The binder, a 92-residue minibinder, covered a surface of an HNH domain-containing protein made mostly of loops, with parts of helices and strands alongside. Nonpolar side chains and glycines lay there among a few positive charges. No binding was measured: all structures and outcomes described here were computed predictions.

Target sequence: MNEKECRERANEREAGYCALCGLYLPLTLHHRKKRSQGGKWDLTNCVMVCGHGTKGCHGWIENNPNAAEDKGFHVRPWQNPAETPLLYQGRQALLTEEGTVEHVS

Starting binder: QLLDFSNLSKEEREKLRERMLSAMKAMYRLVKAVLERAKSRKSSETVSEAESFLERMEFTMDNKQAFDDDLLVSAFFTMPDQTRRIIRKLLQ

The binder met this surface with its second and third helices and the loop between them. Every change below was made in the binder, and each variant was compared with the working design, the best one up to that point.

## Variant 1: positions 56 and 71

Arg56 to Phe was paired with Leu71 to Val. Arg56, in helix 2, touched the target's Cys21 and Gln89 and hydrogen-bonded to its Gly22 backbone; Leu71, in helix 3, rested on target Leu25 and Lys55. The predicted effect was strongly negative. No reliable binding arrangement emerged, so neither change could be blamed alone.

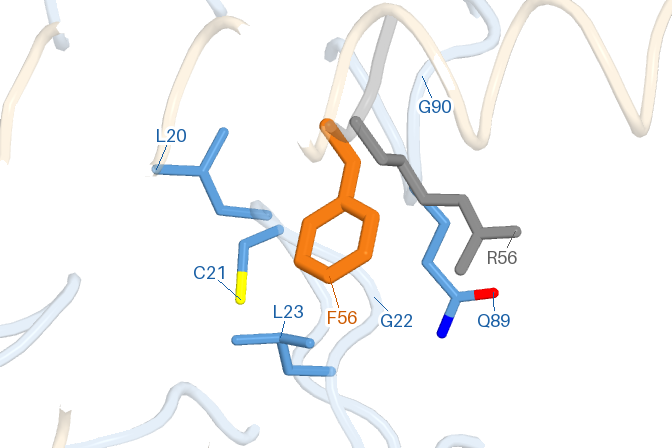
Arg56 to Phe near target Cys21, Gly22 and Gln89, with the old side chain gray, the new one orange and target residues blue. Only one of the repeated predictions is pictured each time, with dashes for its possible hydrogen bonds; the text follows the consensus of the predictions, so the two can differ.

## Variant 2: position 52

Ser52 to Ala altered a helix 2 residue lying against the target's Gly90 and Arg91. The result was a large predicted gain, and this became the working design. Alanine kept the same neighbors, while binder Arg56 lost its hydrogen bond to Gly22, so the contacts did not explain the gain. Alanine may have steadied the helix or spared the cost of burying a hydroxyl.

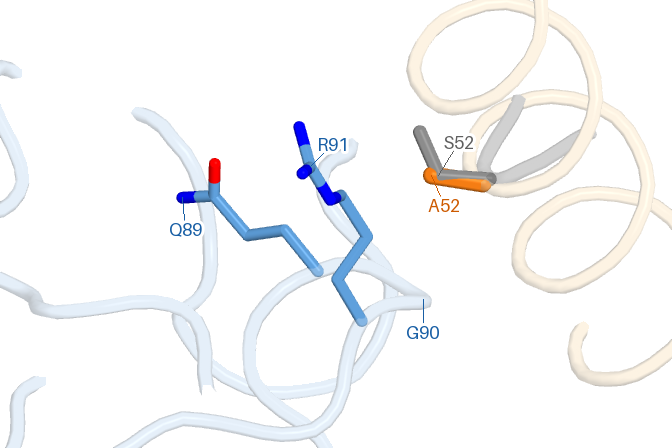
Ser52 to Ala beside target Gln89, Gly90 and Arg91.

## Variant 3: position 56

Arg56 to Ala shortened a side chain that spanned the target's Cys21, Gly22 and Gln89. This variant was predicted to bind much more weakly. Alanine reached only Cys21; elsewhere, binder Ala75 left target Leu23 and binder Gln82 met target Tyr17. Arginine's length probably mattered for covering these loops.

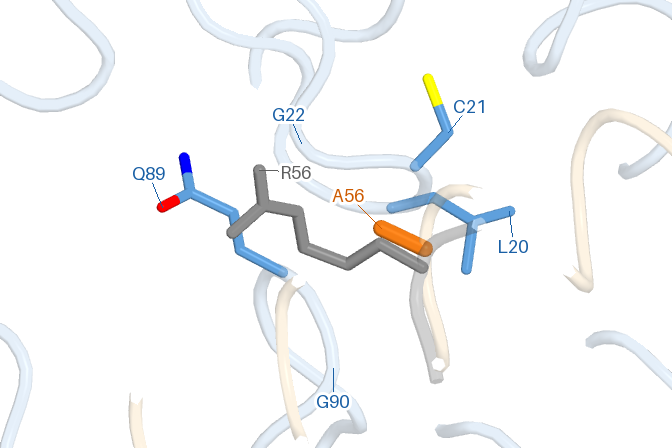
Arg56 to Ala near target Cys21, Gly22 and Gln89.

## Variant 4: position 67

Phe67 to Trp enlarged a loop residue nestled against the target's Cys21, Cys50 and Gly56. It underperformed badly in silico. Tryptophan kept Cys21 but traded the other partners for Cys57, suggesting that the larger ring could not sit where phenylalanine had. Binder Arg56 regained its bond to Gly22, without rescuing the variant.

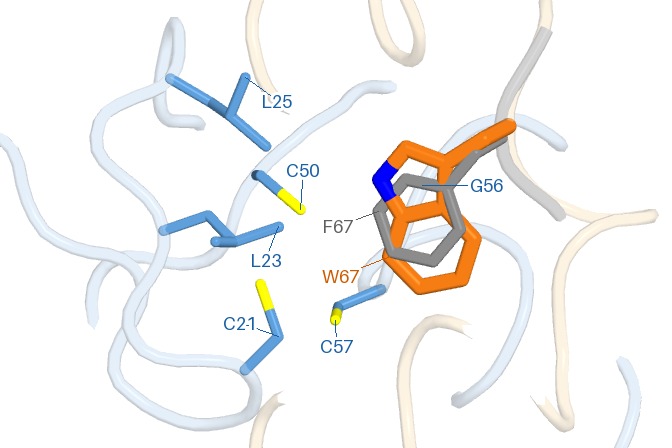
Phe67 to Trp among target Cys21, Cys50, Gly56 and Cys57.

## Variant 5: positions 55 and 68

Glu55 to Tyr came with Asp68 to Ile. Glu55, in helix 2, leaned on the target's Leu87 and Gly90, and Asp68, in the loop, formed a salt bridge with target Lys55. Together they were expected to reduce affinity sharply. The binder could not be placed with confidence. Losing the salt bridge and crowding by tyrosine were both plausible causes.

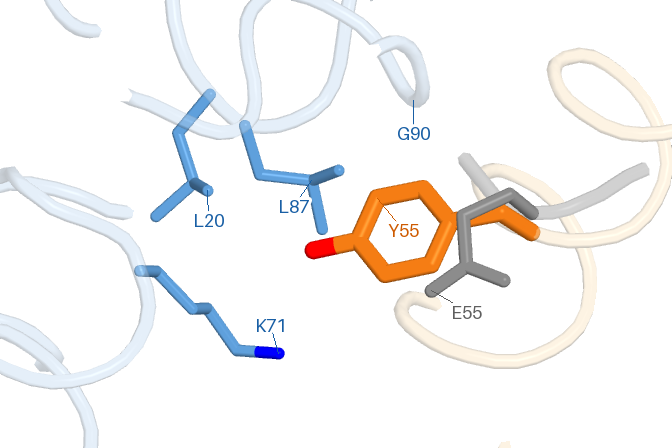
Glu55 to Tyr near target Leu87 and Gly90.

## Variant 6: position 74

Ser74 to Lys replaced a helix 3 residue that only grazed the target's Leu25. The predicted effect was positive, and the change was carried forward. Lysine reached target Pro26, its long hydrocarbon stem probably supplying nonpolar contact that serine was too short to make.

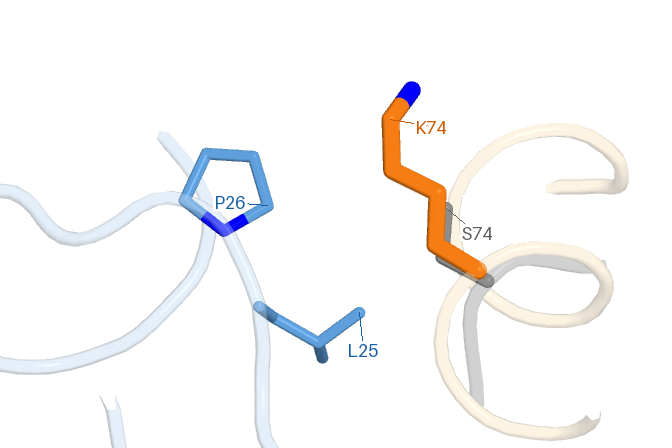
Ser74 to Lys beside target Leu25 and Pro26.

## Variant 7: position 48

Ser48 to Leu was made in helix 2, where serine just brushed the target's Arg91. Predicted binding was essentially unchanged, and serine stayed. Leucine did settle against Arg91, but contact with a flexible surface side chain may have been worth little.

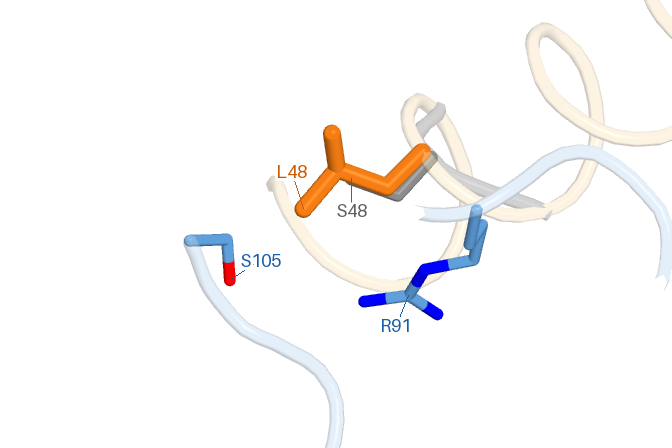
Ser48 to Leu near target Arg91 and Ser105.

## Variant 8: positions 45 and 59

Glu45 to Lys and Phe59 to Gln both altered helix 2. Glu45 formed a salt bridge with the target's Arg91, while Phe59 sat among target Leu20, Cys21, Cys57, Trp60 and Lys71. A large predicted loss followed, and no dependable complex was modelled. Either change could have been responsible: one set like charges together, and the other put a polar amide in a largely nonpolar pocket.

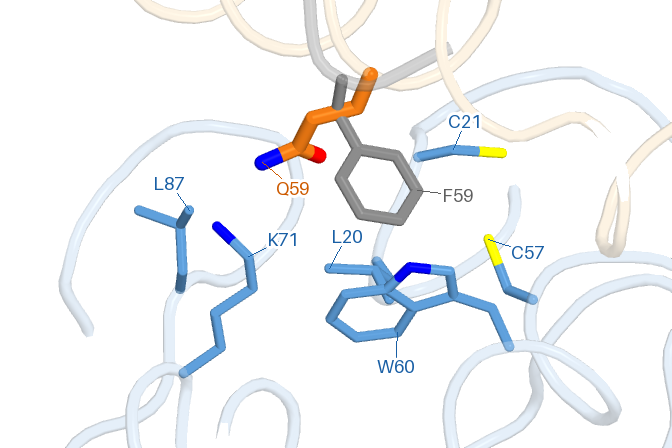
Phe59 to Gln among target Leu20, Cys21, Cys57 and Trp60, with the variant overlaid on the earlier design's pose.

## Variant 9: position 38

Ala38 to Gln changed a helix 1 residue that had no consistent contact with the target. The predicted effect was neutral, and the change was not kept. Glutamine made no lasting contact either, as expected away from the interface.

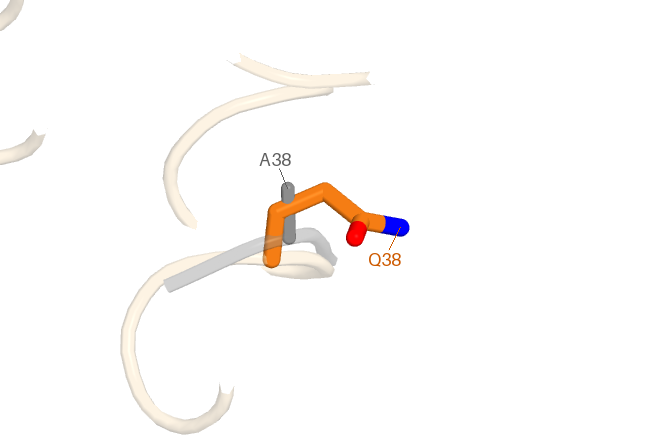
Ala38 to Gln, with no target residue near enough to draw.

## Variant 10: positions 59 and 71

Phe59 to Trp accompanied Leu71 to Ile. Phe59 occupied the pocket around the target's Cys21 and Trp60, and Leu71 touched target Leu25 and Lys55. The pair was predicted to bind far more weakly, and its placement was uncertain. Both changes preserved nonpolar character, so shape probably mattered at one or both sites.

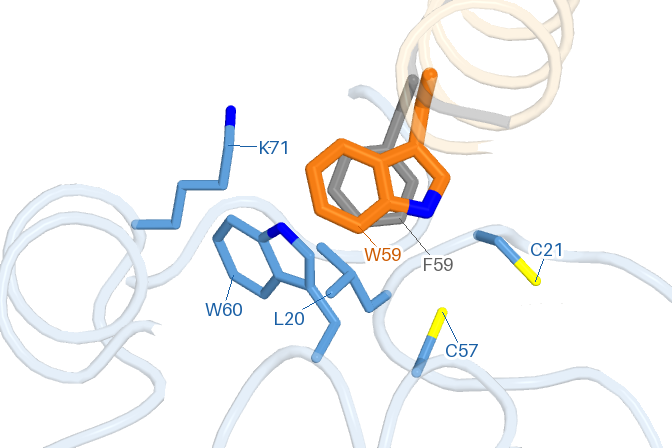
Phe59 to Trp among target Leu20, Cys21, Cys57, Trp60 and Lys71.

## Variant 11: positions 56 and 71

Arg56 to Phe was combined with Leu71 to Tyr. Arginine lay against the target's Cys21 and Gln89, and leucine against its Leu25 and Lys55. This combination greatly underperformed in silico and yielded no trustworthy arrangement. Arg56 to Phe, shared with variant 1, was a natural suspect, though the changes at position 71 could also have contributed.

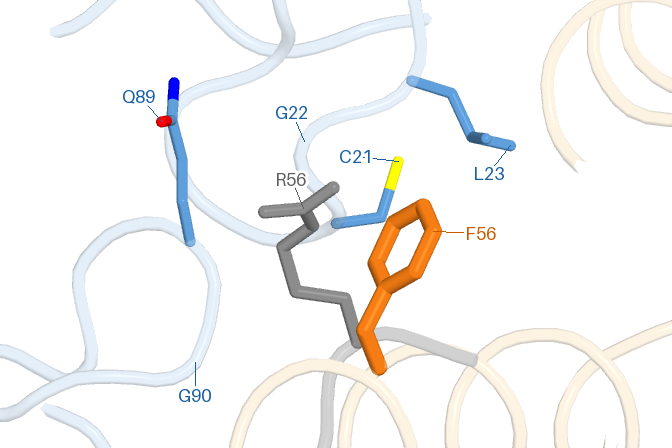
Arg56 to Phe near target Cys21, Gly22, Leu23 and Gln89.

## Variant 12: positions 78 and 80

Thr78 to Ser and Pro80 to Lys both lay in helix 3. Thr78 touched the target's Tyr24, whereas Pro80 had no regular partner. The pair was expected to enhance affinity and joined the working design.

Ser78 contacted target Leu23 and Tyr24 and hydrogen-bonded to the Tyr24 backbone, while Lys80 made no steady contact. Binder Arg56 gained hydrogen bonds to the backbones of Gly22 and Gln89, and binder Met79 took over from Ala75 against Leu23. Binder Phe67 lost touch with target Cys21 and Gly56. The smaller serine, or a helix relieved of proline, may have let the binder reseat itself; the two effects were not separated.

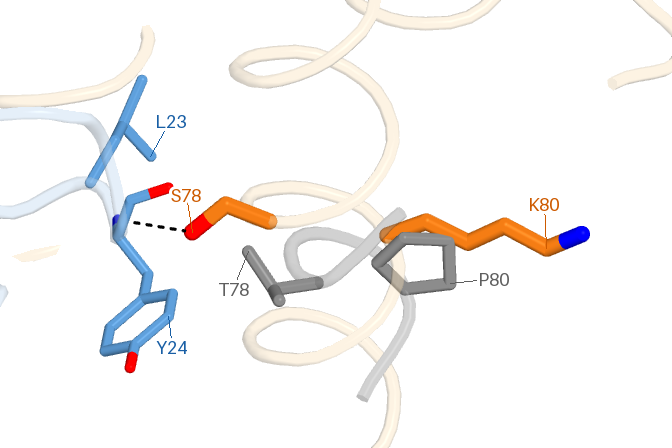
Thr78 to Ser and Pro80 to Lys, shown with target Leu23 and Tyr24.

## Variant 13: positions 56 and 60

Arg56 to Ala was joined by Thr60 to Val in helix 2. Arg56 now touched the target's Cys21 and hydrogen-bonded to its Gly22 and Gln89 backbones, and Thr60 rested on target Leu23. The predicted loss was large. Ala56 only skimmed Cys21 and Leu23, and Val60 scarcely met Leu23. Binder Gln82 also lost a hydrogen bond to the Gly22 backbone, although Phe67 regained target Gly56. Given variant 3, removing arginine was probably enough to explain the loss.

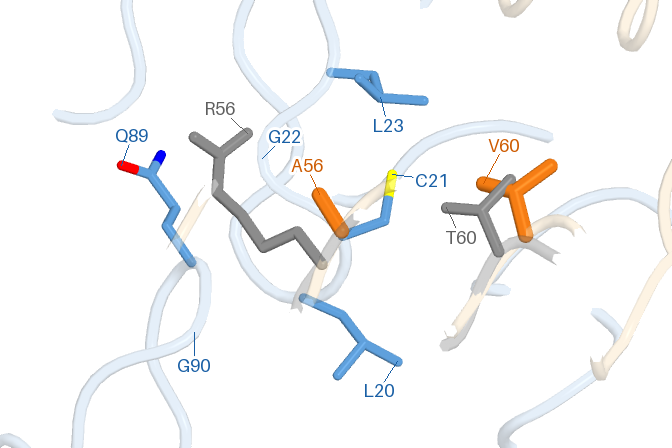
Arg56 to Ala and Thr60 to Val near target Cys21, Gly22, Leu23 and Gln89.

## Variant 14: position 48

Ser48 to Leu was tried on the updated working design, where serine still made only glancing contact with the target's Arg91. It performed about equally in silico and was set aside. Leucine again lay against Arg91, showing that an added contact need not improve a prediction.

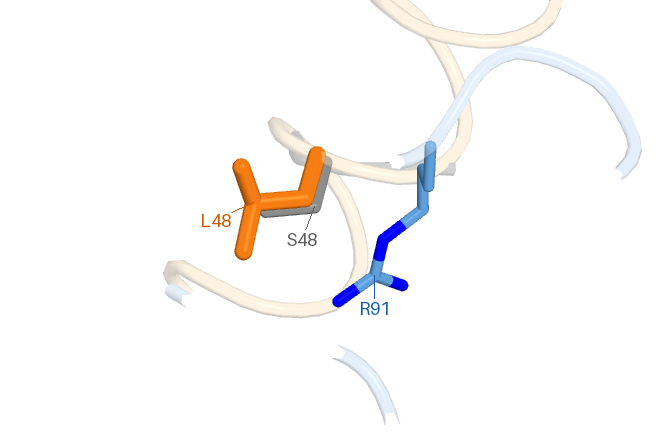
Ser48 to Leu beside target Arg91.

## Variant 15: position 66

Ala66 to Ser changed the end of helix 2, which touched the target's Gly56 and made a backbone-to-backbone hydrogen bond with it. No real shift in affinity was predicted, so alanine remained. Serine preserved both interactions, presumably because it was also small and the bond needed no side chain.

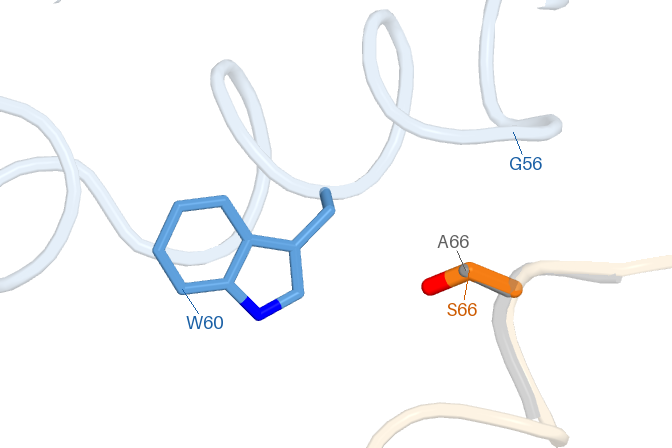
Ala66 to Ser near target Gly56 and Trp60.

## Variant 16: position 55

Glu55 to Thr shortened the side chain lying on the target's Leu87 and Gly90. There was neither a predicted gain nor a loss, and the working design stood. Threonine kept only Gly90, suggesting that glutamate's charge and its reach to Leu87 were dispensable.

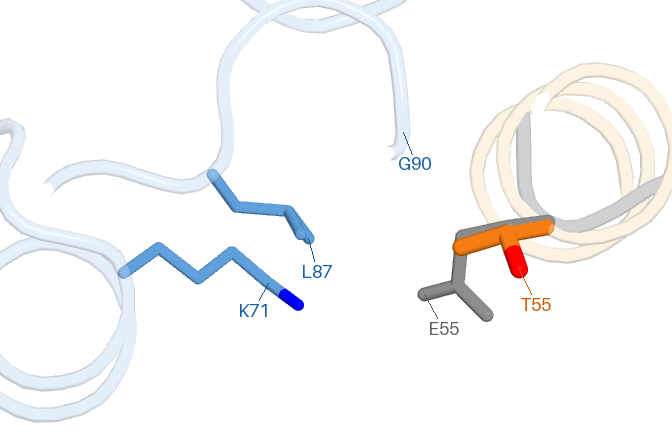
Glu55 to Thr near target Lys71, Leu87 and Gly90.

## Variant 17: positions 15 and 55

Lys15 to Arg was tried with Glu55 to Thr. Lys15, in helix 1, had no stable target partner, while Glu55 touched the target's Leu87 and Gly90. The variant was predicted to bind about as tightly as before and was not adopted. Arg15 made no steady contact, Thr55 again held only Gly90, and binder Leu71 lost target Lys55 at no apparent cost.

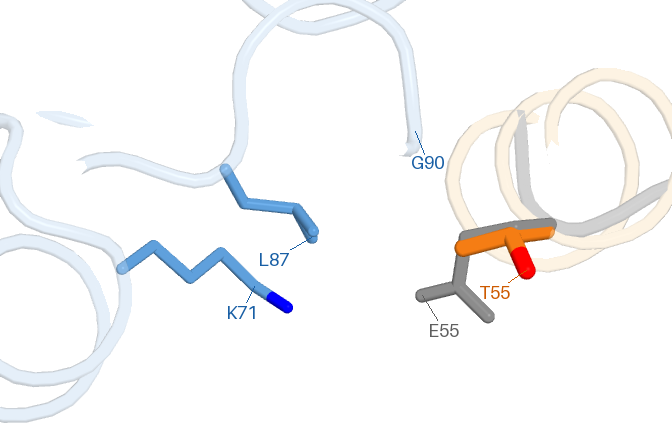
Glu55 to Thr, shown with target Lys71, Leu87 and Gly90.

## What the target wants

The best design was variant 12, carrying Ser52 to Ala, Ser74 to Lys, Thr78 to Ser and Pro80 to Lys. It far outperformed the starting binder in silico, and its interface was predicted with confidence.

Final binder: QLLDFSNLSKEEREKLRERMLSAMKAMYRLVKAVLERAKSRKSSETVSEAEAFLERMEFTMDNKQAFDDDLLVKAFFSMKDQTRRIIRKLLQ

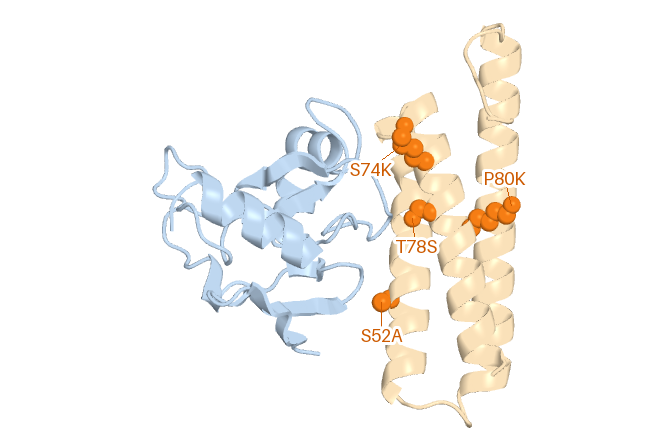
The final complex, with the target pale blue, the binder pale orange and side chains that differ from the start as orange spheres.

The predictions favored a long, hydrogen-bonding arginine at binder position 56, reaching the target's Gly22 and Gln89 backbones. They also favored a small alanine at 52 against target Gly90 and Arg91, phenylalanine rather than tryptophan at 67, and lysine at 74 reaching target Pro26. Serine at 78, bonded to the target's Tyr24 backbone, was favored together with lysine in place of proline at 80.

Binder Phe59 in its nonpolar pocket, Leu71, and the salt bridges from Glu45 and Asp68 to target Arg91 and Lys55 looked worth preserving, though each was changed only alongside another residue. Binder Asn63, hydrogen-bonded to target Trp60, went untested. Positions 15, 38, 48, 55 and 66 tolerated modest substitutions without predicted benefit. The predictions argued against shortening Arg56 or enlarging Phe67 and, less directly, against reshaping Phe59 or removing the acidic partners of the target's positive charges.